# Designing a helical minibinder against a PB1 domain: what each swap teaches

The residue to notice first on this target is an aspartate. It sits on a β-strand whose neighbours are mostly greasy, so a binder has to satisfy a negative charge in the middle of a surface that otherwise rewards hydrophobic packing. The target is a PB1 domain-containing protein from Pentapetalae, and PB1 domains are best known for pairing with one another.

Target sequence: MEVKAIEVKKIIAICQSGGEFVTNKDGSLSYSGGEAFAIDIDQHTQLNDFKSEIAEMFDFSVDNMIIKYFLPGNKKTLITISKDKDLQRMVNFLGDSVTVDVFIMPEEAAARNVSNMPASRAGRLCRKQ

The starting binder is a 63-residue helical minibinder.

Starting binder sequence: SLMRRFRRLARRVWNRASPLDRRLVNFVRRIAREAGGDENLSPEEKKLIRAVMKYLKRKYLGQ

A model of the two together, with the target as the first chain:
């Protein structure tokens, strides 16, 4: 079986943090505000390496980082990337695309539903290196 | 202007750019074309374009 040596799936992850999700009239979500960095990944990228690069770009700690992306073709459902297999699955599903939006939030901000400004609370988040 | 700077950067890196990164450059060009000009870009589109510029500078120009 030699088919697997032919396809290398690569995609540009547009990693966004510091903003908020806004519900549109049709129930879909938009991400407003914050900042974005692009990171290239492939189907062999390990989650810890991806997290380390994100942490470097956003000056975050790698601890308690929550990563989500939208279900393909659907701007209403966010899928959490918790393990290497989740990242691999995302790349495999979306590797024919040029980019994928991924959203980065601290674990405390992901659990909160009162304040919509997770990055604005830098004093509570991992500010020091 | 943002897209003028982007196009200048894209030209500098194009010959060394990977196939994926060339597709990325063309993706950004399409965003600007469909907006109808730099002043019509949304804040979200500008954020994306700036992220791509930083990525290309980091990867190809050592920034």
């Amino acid at each position: 079986m030699e088919v697997k040596a032919i396809e290398v799936k690569k995609i540009i992850a547009i990693c966004q943090s510091g903003g908020e999700f806004v519900t549109n009239k049709d129930g879909s979500l938009s991400y407003s505000g914050g900042e974005a960095f692009a990171i290239d990944i492939d189907q062999h990228t390990q989650l810890n390496d991806f997290k380390s690069e994100i942490a470097e770009m956003f000056d975050f700690s790698v601890d308690n980082m929550i990563i989500k992306y939208f279900l393909p073709g659907n701007k209403k459902t966010l899928i959490t990337i918790s393990k290497d297999k989740d990242l691999q699955r995302m790349v495999n599903f979306l590797g024919d695309s040029v980019t994928v939006d991924v959203f980065i939030m601290p674990e405390e901000a992901a659990a909160r539903n009162v304040s919509n400004m997770p990055a604005s609370r830098a004093g509570r988040l991992c500010r020091k290196q | 202007s943002l897209m003028r700077r982007f196009r200048r950067l894209a030209r500098r890196v194009w010959n060394r750019a990977s196939p994926l990164d060339r597709r990325l450059v063309n993706f950004v060009r399409r965003i600007a074309r469909e907006a109808g000009g730099d002043e019509n870009l949304s804040p979200e589109e500008k954020k994306l374009i700036r992220a791509v510029m930083k990525y290309l500078k980091r990867k190809y120009l050592g920034q």

The aspartate is Asp40 of the target. In the starting model, the binder's Lys59 forms a salt bridge with it and Tyr55 packs against it. Both belong to helix 3, which also lays Lys47, Ala51, Lys54 and Arg58 along the target strand from Glu35 to Ala38. Helix 2 covers the neighbouring surface: Leu20 and Leu24 pack on target isoleucines, while Arg23 and Phe27 reach Val98 and its surroundings.

The structures and the verdicts are all computed, with better or worse binding judged from the interfaces of predicted models, not from experiments. Whether any of these designs really binds is unknown.

Each mutant below is compared with the baseline, meaning the best design so far. Try guessing each outcome from the heading.

## 1. A51Q + K54Y + R58E

This mutant makes three swaps on helix 3, and together they are predicted to be strongly harmful. The baseline stays as it is. In it, Ala51 packs on the target's Ala36 and Phe37, Lys54 packs on Phe37, and Arg58 packs on Met57 while its side chain hydrogen-bonds to the backbone of Ala38. The mutant's model has no trustworthy pose, so its new contacts can't be read. One plausible factor is size: Gln is much bulkier than the Ala it replaces at a packed position. The three effects can't be separated.

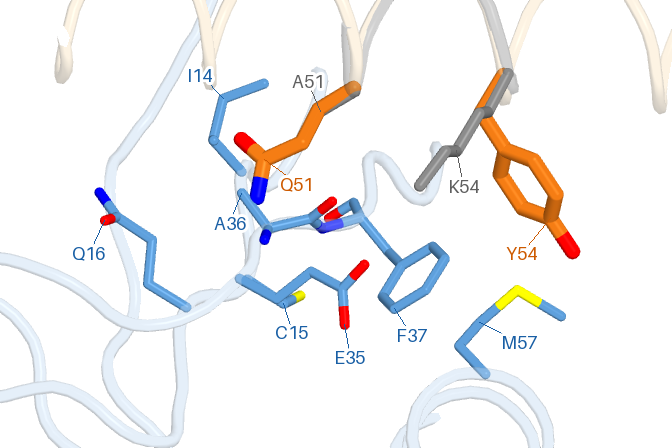
Close-up of A51Q and K54Y laid onto the earlier design's pose, with the old side chains gray, the new ones orange and target residues including Ala36, Phe37 and Met57 blue. Throughout, dashed lines are the polar contacts of just the one model drawn; the description keeps to bonds found in a majority of the models.

## 2. N26R + L48F

Here one swap falls on helix 2 and the other on helix 3. The pair is computed to be very unfavorable, so the baseline is kept. Neither position does much beforehand: Asn26 has no steady contact with the target, and Leu48 only grazes Ile14. The mutant's placement on the target is too uncertain to interpret. Phe is larger than Leu and may crowd the space near Ile14, but that is an inference, and N26R could equally be responsible.

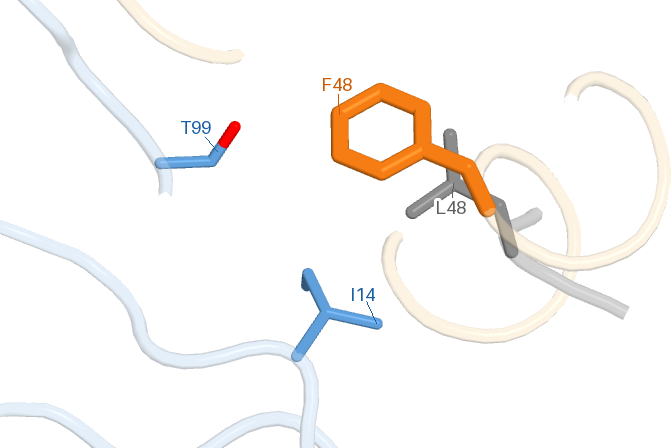
Close-up of L48F, with the target's Ile14 and Thr99 drawn.

## 3. L20P + A51K

One swap sits near the start of helix 2 and the other in helix 3. This mutant is predicted to bind far worse than the baseline, which doesn't change. Leu20 packs on the target's Lys10, Ile11 and Ile12, and Ala51 on Ala36 and Phe37. With both replaced, the prediction no longer settles on a dependable pose. A likely contributor is the loss of Leu20's greasy side chain from an isoleucine-rich patch, though A51K may matter just as much.

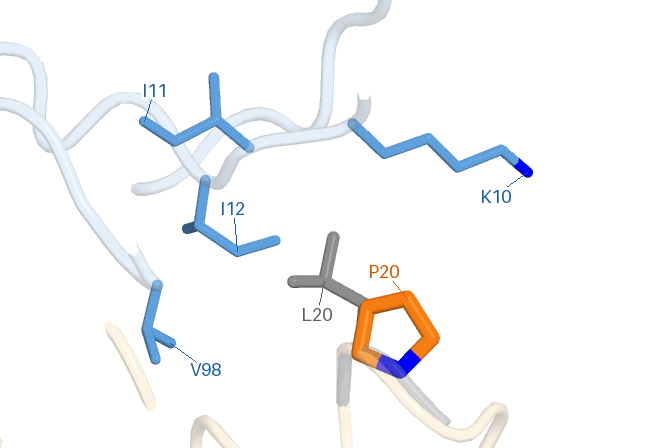
Close-up of L20P laid onto the earlier design's pose, with the target's Lys10, Ile11, Ile12 and Val98 drawn.

## 4. R23Q + L48I

This mutant pairs a helix 2 swap with a helix 3 swap. Together they are predicted to be helpful, and the mutant becomes the new baseline. The contacts don't explain why. Arg23 starts out packing on Val98 with its side chain hydrogen-bonded to the backbone of Asp96; Gln23 keeps the packing but loses the hydrogen bond. Ile48 grazes Ile14 just as Leu48 did. Since the swaps come together, neither can claim the gain.

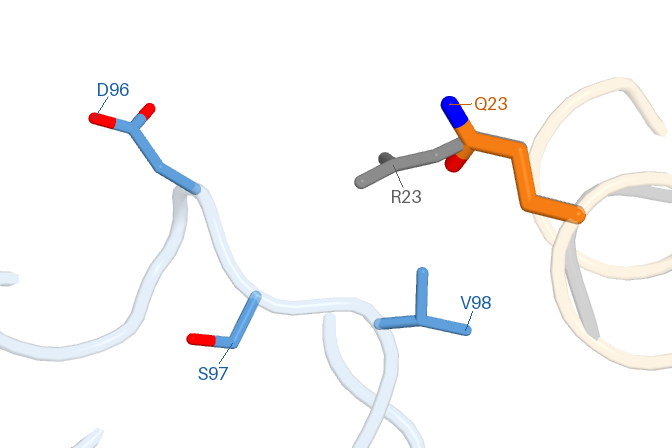
Close-up of R23Q, with the target's Asp96, Ser97 and Val98 drawn.

## 5. L20D + K47I

Both of these swaps change the character of a contact residue: greasy to acidic on helix 2, charged to greasy on helix 3. The result is computed to be highly unfavorable, and the baseline holds. Leu20 now packs on Val98 as well as Lys10, Ile11 and Ile12. Lys47 packs on Glu35 and Ala36, and its side chain hydrogen-bonds to Gln16 and to the backbone of Gly33. No reliable pose survives the double change. Ile can't make the hydrogen bonds that Lys47 makes, which may be part of the problem, but L20D is an equally good suspect.

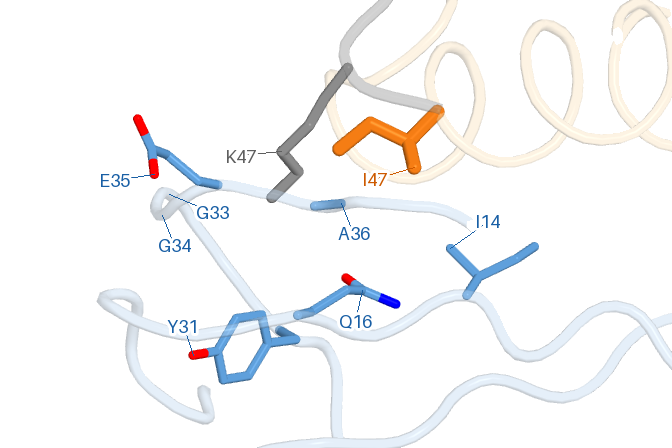
Close-up of K47I, with target residues including Gln16, Gly33, Glu35 and Ala36 drawn.

## 6. L24N + K59V

This mutant puts a polar residue into helix 2 and a greasy one into helix 3. It is predicted to bind much worse, so nothing carries forward. In the baseline, Leu24 packs on Ile12 and Val98, and Lys59 forms the salt bridge with Asp40. The mutant's pose can't be trusted. Chemically, both swaps look mismatched: Asn faces hydrophobic neighbours, and Val can't answer Asp40's charge. Which one costs more is unresolved.

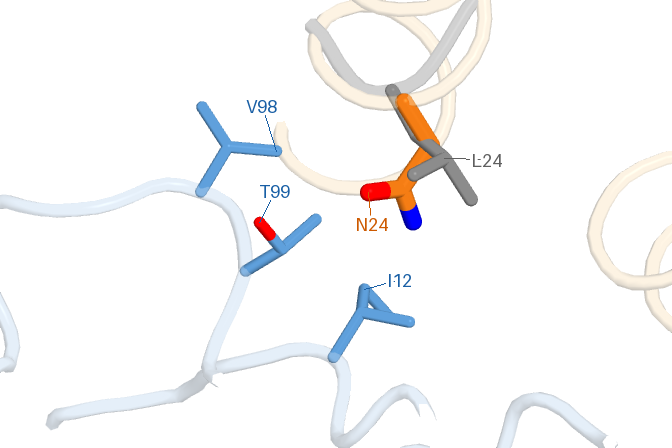
Close-up of L24N laid onto the earlier design's pose, with the target's Ile12, Val98 and Thr99 drawn.

## 7. L20W + Q23F + K54F

Three aromatic side chains arrive at once, two on helix 2 and one on helix 3. The combination is predicted to be severely harmful, and the baseline remains. Leu20 packs on Lys10, Ile11, Ile12 and Val98, Gln23 on Val98, and Lys54 on Phe37. Again, no dependable pose emerges, so there are no new contacts to inspect. The added bulk may be more than this surface can take, but the model doesn't show which ring is at fault.

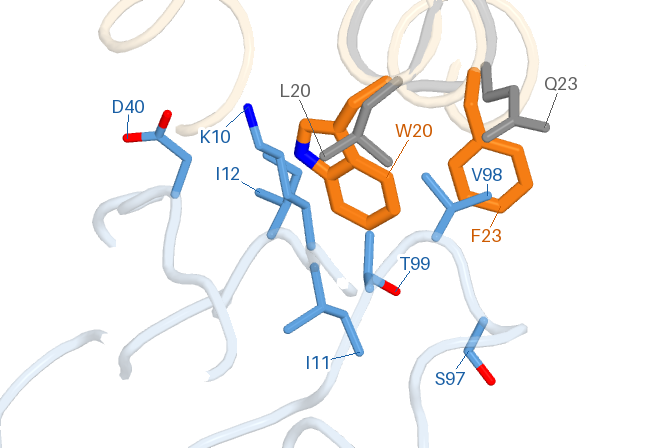
Close-up of L20W and Q23F laid onto the earlier design's pose, with target residues including Ile11, Ile12, Val98 and Thr99 drawn.

## 8. D21Q

A single swap on helix 2 replaces an acidic side chain with a neutral one of similar character. It is computed to be very favorable, and D21Q joins the baseline. Asp21 only brushes Ile12, and Gln21 makes no steady contact at all, so the gain doesn't come from new contacts at this position. Elsewhere, the binder's Tyr55 picks up a hydrogen bond to Asp40. Removing a negative charge beside a hydrophobic residue may help, though that is an inference.

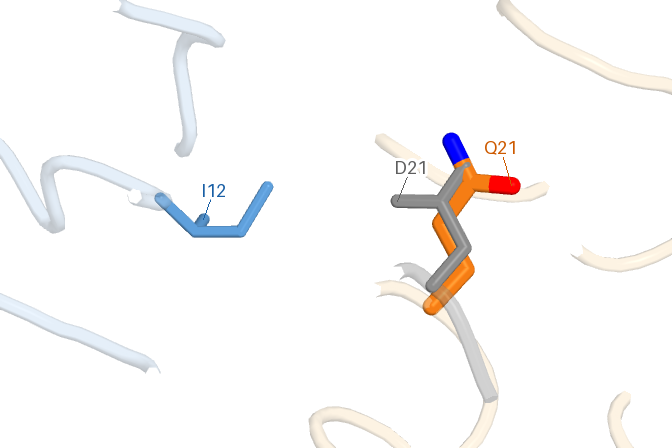
Close-up of D21Q, with the target's Ile12 drawn.

## 9. N15P

This swap lies in helix 1, away from the interface. Even so, it is predicted to be strongly harmful, and the baseline is unchanged. Neither Asn15 nor Pro15 steadily touches the target, and Ile48 even gains packing on Ile14. The interface contacts therefore don't account for the result. Proline tends to disrupt helices, so the damage may lie in the binder's own fold.

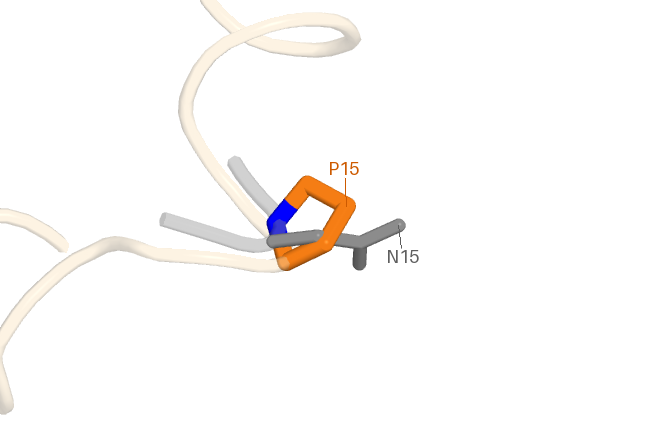
Close-up of N15P, where no target residue is close enough to be drawn.

## 10. F27H + K47S

One swap is on helix 2, the other on helix 3. Together they are predicted to bind far worse, and the baseline stays put. Phe27 packs on Thr99, whereas His27 hardly reaches it. Lys47 gives up its hydrogen bonds to Gln16 and the Gly33 backbone, and Ser47 merely grazes Gln16 and Ala36. Leu20 also loses its packing on Ile11, and Lys54 its packing on Phe37. Ser is probably too short to do Lys47's job, but the share owed to F27H is unknown.

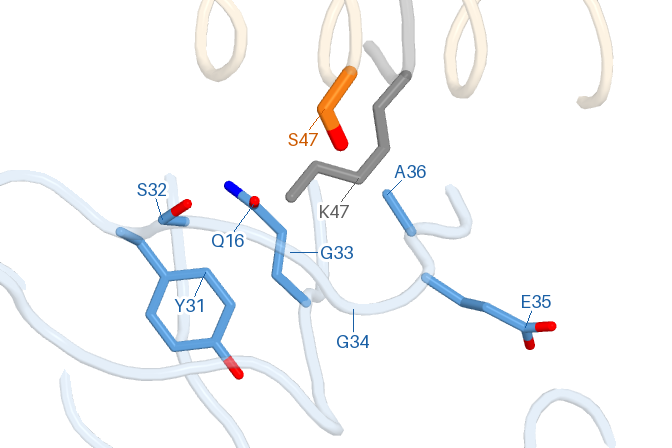
Close-up of K47S, with target residues including Gln16, Gly33, Glu35 and Ala36 drawn.

## 11. K59N

This lone swap, on helix 3, is computed to be very unfavorable, so the baseline keeps its lysine. Lys59 forms the salt bridge with Asp40, while Asn59 makes no steady contact with the target. Leu20's packing on Ile11 disappears too. Asn is shorter and carries no charge, so the likely cost is leaving Asp40 without its ionic partner.

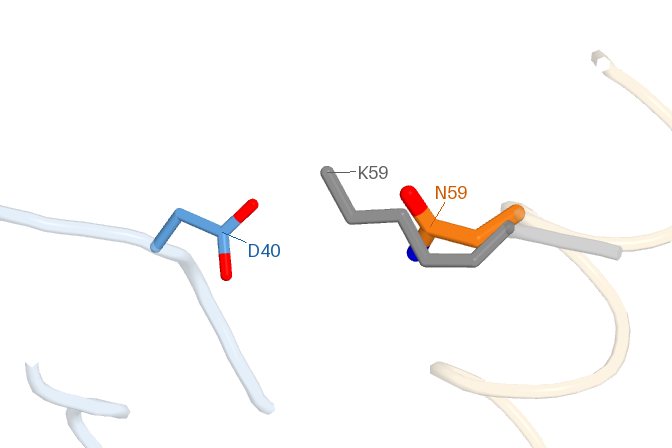
Close-up of K59N, with the target's Asp40 drawn.

## 12. Q23K

Helix 2 swaps a neutral side chain for a positive one. The change is predicted to be harmless, neither better nor worse in any meaningful way, and the baseline keeps Gln23. Both side chains pack on Val98, and neither shows another contact. A positive charge alone seems to add little here.

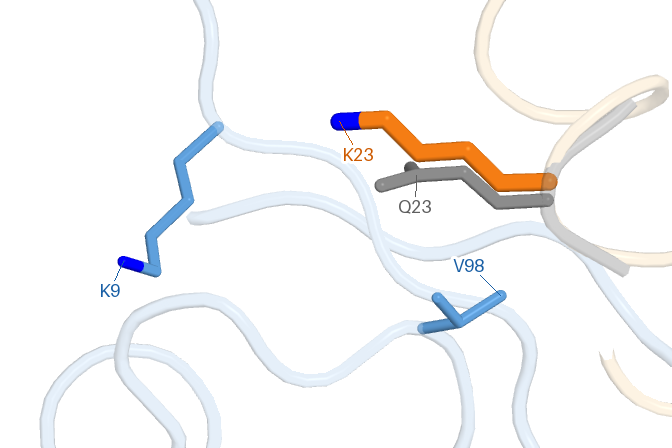
Close-up of Q23K, with the target's Lys9 and Val98 drawn.

## 13. K47L

On helix 3, Leu takes the place of Lys. This single swap is predicted to be strongly harmful, and the baseline is retained. Leu47 still packs on Glu35 and Ala36, and Ile48 gains packing on Ile14. What goes missing are the hydrogen bonds to Gln16 and the backbone of Gly33. With no other swap in play, the mutant suggests that packing can't replace polar contacts at this position.

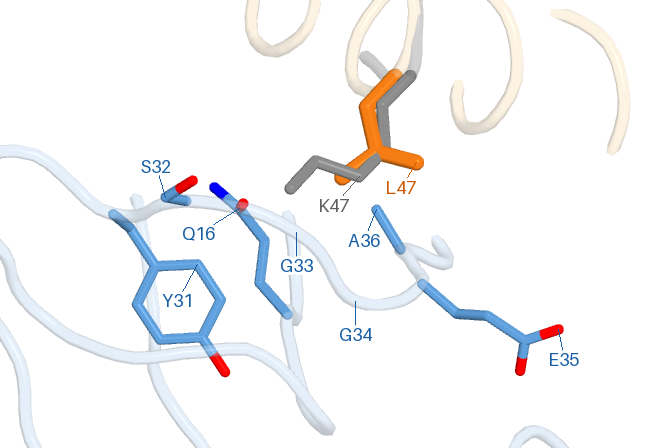
Close-up of K47L, with target residues including Gln16, Gly33, Glu35 and Ala36 drawn.

## 14. Q23R + F27K + K47R

Two swaps on helix 2 and one on helix 3 all introduce or keep positive charge. The trio is predicted to bind better, and it becomes the new baseline. Arg23 packs on Val98 and regains the side-chain hydrogen bond to the Asp96 backbone. Lys27 trades Phe27's packing on Thr99 for a hydrogen bond to it. Arg47 hydrogen-bonds to Gln16 and to the backbones of Tyr31 and Gly33, though it packs on Gly33 instead of Glu35 and Ala36. Nearby, the binder's Glu44 packs on Tyr31 and hydrogen-bonds to its backbone and to Gln16. Leu20 loses Ile11. The richer polar network probably helps, but the credit can't be divided.

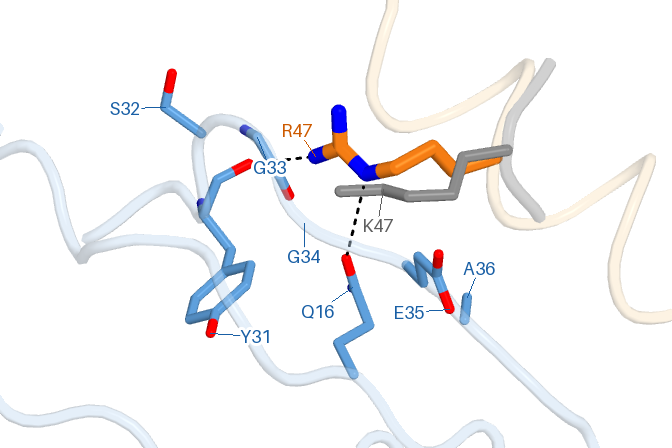
Close-up of K47R, with target residues including Gln16, Tyr31, Gly33 and Glu35 drawn.

## 15. L20F

Helix 2 exchanges one greasy side chain for a larger, aromatic one. The swap is predicted to be harmful, plainly though not drastically, and Leu20 stays in the baseline. The contacts give no clear reason: Phe20 keeps Lys10, Ile12 and Val98 and adds Ile11, while Lys27 gains packing on Thr99. The extra bulk may fit less comfortably, but the contacts don't show it.

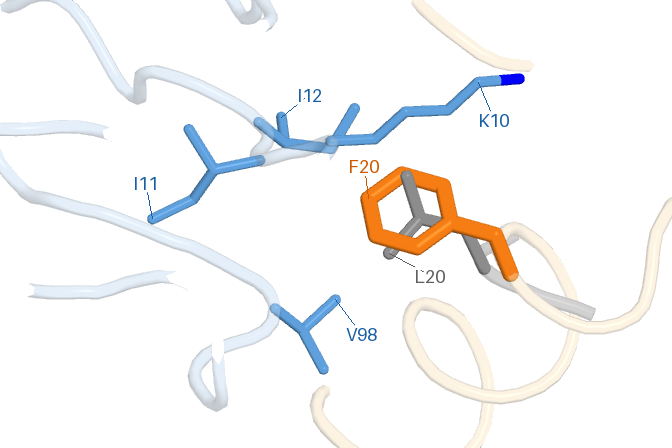
Close-up of L20F, with the target's Lys10, Ile11, Ile12 and Val98 drawn.

## 16. A51V + Y55F + R58Y

All three swaps line helix 3. As a set they are computed to be extremely unfavorable, and the baseline survives intact. Ala51 packs on Ala36 and Phe37. Tyr55 packs on Ile12, Ala38 and Asp40 and hydrogen-bonds to Asp40. Arg58 packs on Met57 and hydrogen-bonds to the Ala38 backbone. The mutant has no confident placement. Phe lacks Tyr's hydroxyl and so can't keep the hydrogen bond to Asp40, but the other two swaps may hurt as much.

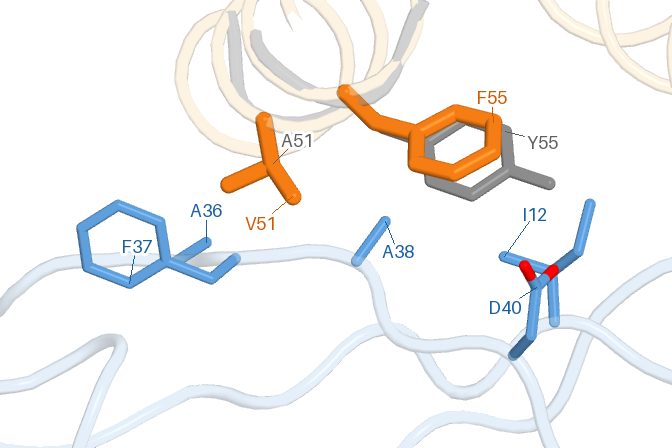
Close-up of Y55F and A51V laid onto the earlier design's pose, with the target's Ile12, Ala36, Phe37, Ala38 and Asp40 drawn.

## 17. L20Y

Helix 2 now tries an aromatic ring with a hydroxyl. This one is predicted to bind worse, again by a plain margin, so the baseline keeps Leu20. Tyr20 packs on Lys10, Ile11 and Ile12, and its side chain hydrogen-bonds to the backbones of Ile11 and Ile12, but the packing on Val98 is gone. Added hydrogen bonds don't rescue the prediction. As with Phe, the larger ring may simply suit this spot less well than Leu.

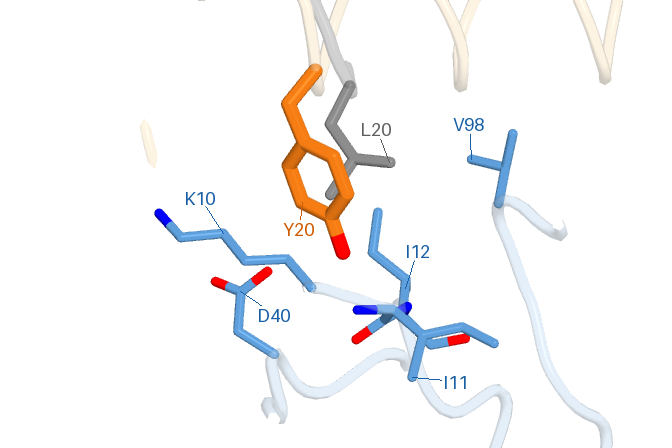
Close-up of L20Y, with target residues including Lys10, Ile11, Ile12 and Val98 drawn.

## The design that comes out on top

The overall best is the mutant from trial 14, predicted to bind far better than the starting design. Compared with the start, it carries D21Q, F27K, K47R and L48I; position 23 is back to its original Arg.

Final binder sequence: SLMRRFRRLARRVWNRASPLQRRLVNKVRRIAREAGGDENLSPEEKRIIRAVMKYLKRKYLGQ

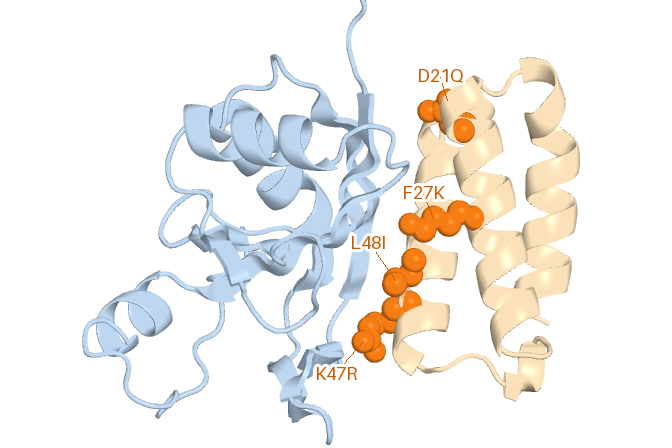
The whole final complex, with the target pale blue, the binder pale orange and the side chains that differ from the start shown as orange spheres.

## What this target wants from a binder

The predictions favor a positive charge opposite Asp40. Lys59 fills that role, and K59N alone is enough to spoil the computed result. Tyr55 adds packing and a hydrogen bond to the same aspartate; its one replacement was tested only alongside others, so its importance is likely but not isolated.

Position 47 wants a long, positively charged side chain that can hydrogen-bond to Gln16 and the nearby backbone. Leu fails there by itself, and Ile and Ser fail in combinations. Arg appears in the best design, but its advantage over Lys is not isolated.

Position 20 wants Leu against Lys10, Ile12 and Val98. Phe and Tyr are each predicted to be worse alone, and Pro, Asp and Trp all sit in failed combinations. Leu24 probably matters for similar greasy packing, on evidence from one paired swap.

Along Phe37, the safest reading is to keep Ala51 small and leave Lys54 alone, since every mutant changing either is predicted to fare far worse, though always with other swaps. The same caution applies to Arg58, which reaches Met57 and the Ala38 backbone.

Position 21 favors neutral Gln over acidic Asp, the clearest single improvement. Position 23 is more forgiving: Gln and Lys look equivalent, and Arg features in the best design. Lys27 and Ile48 also belong to that design, but neither has been tested alone.

Finally, avoid proline in the middle of helix 1. A residue that never touches the target can still matter to the predicted complex.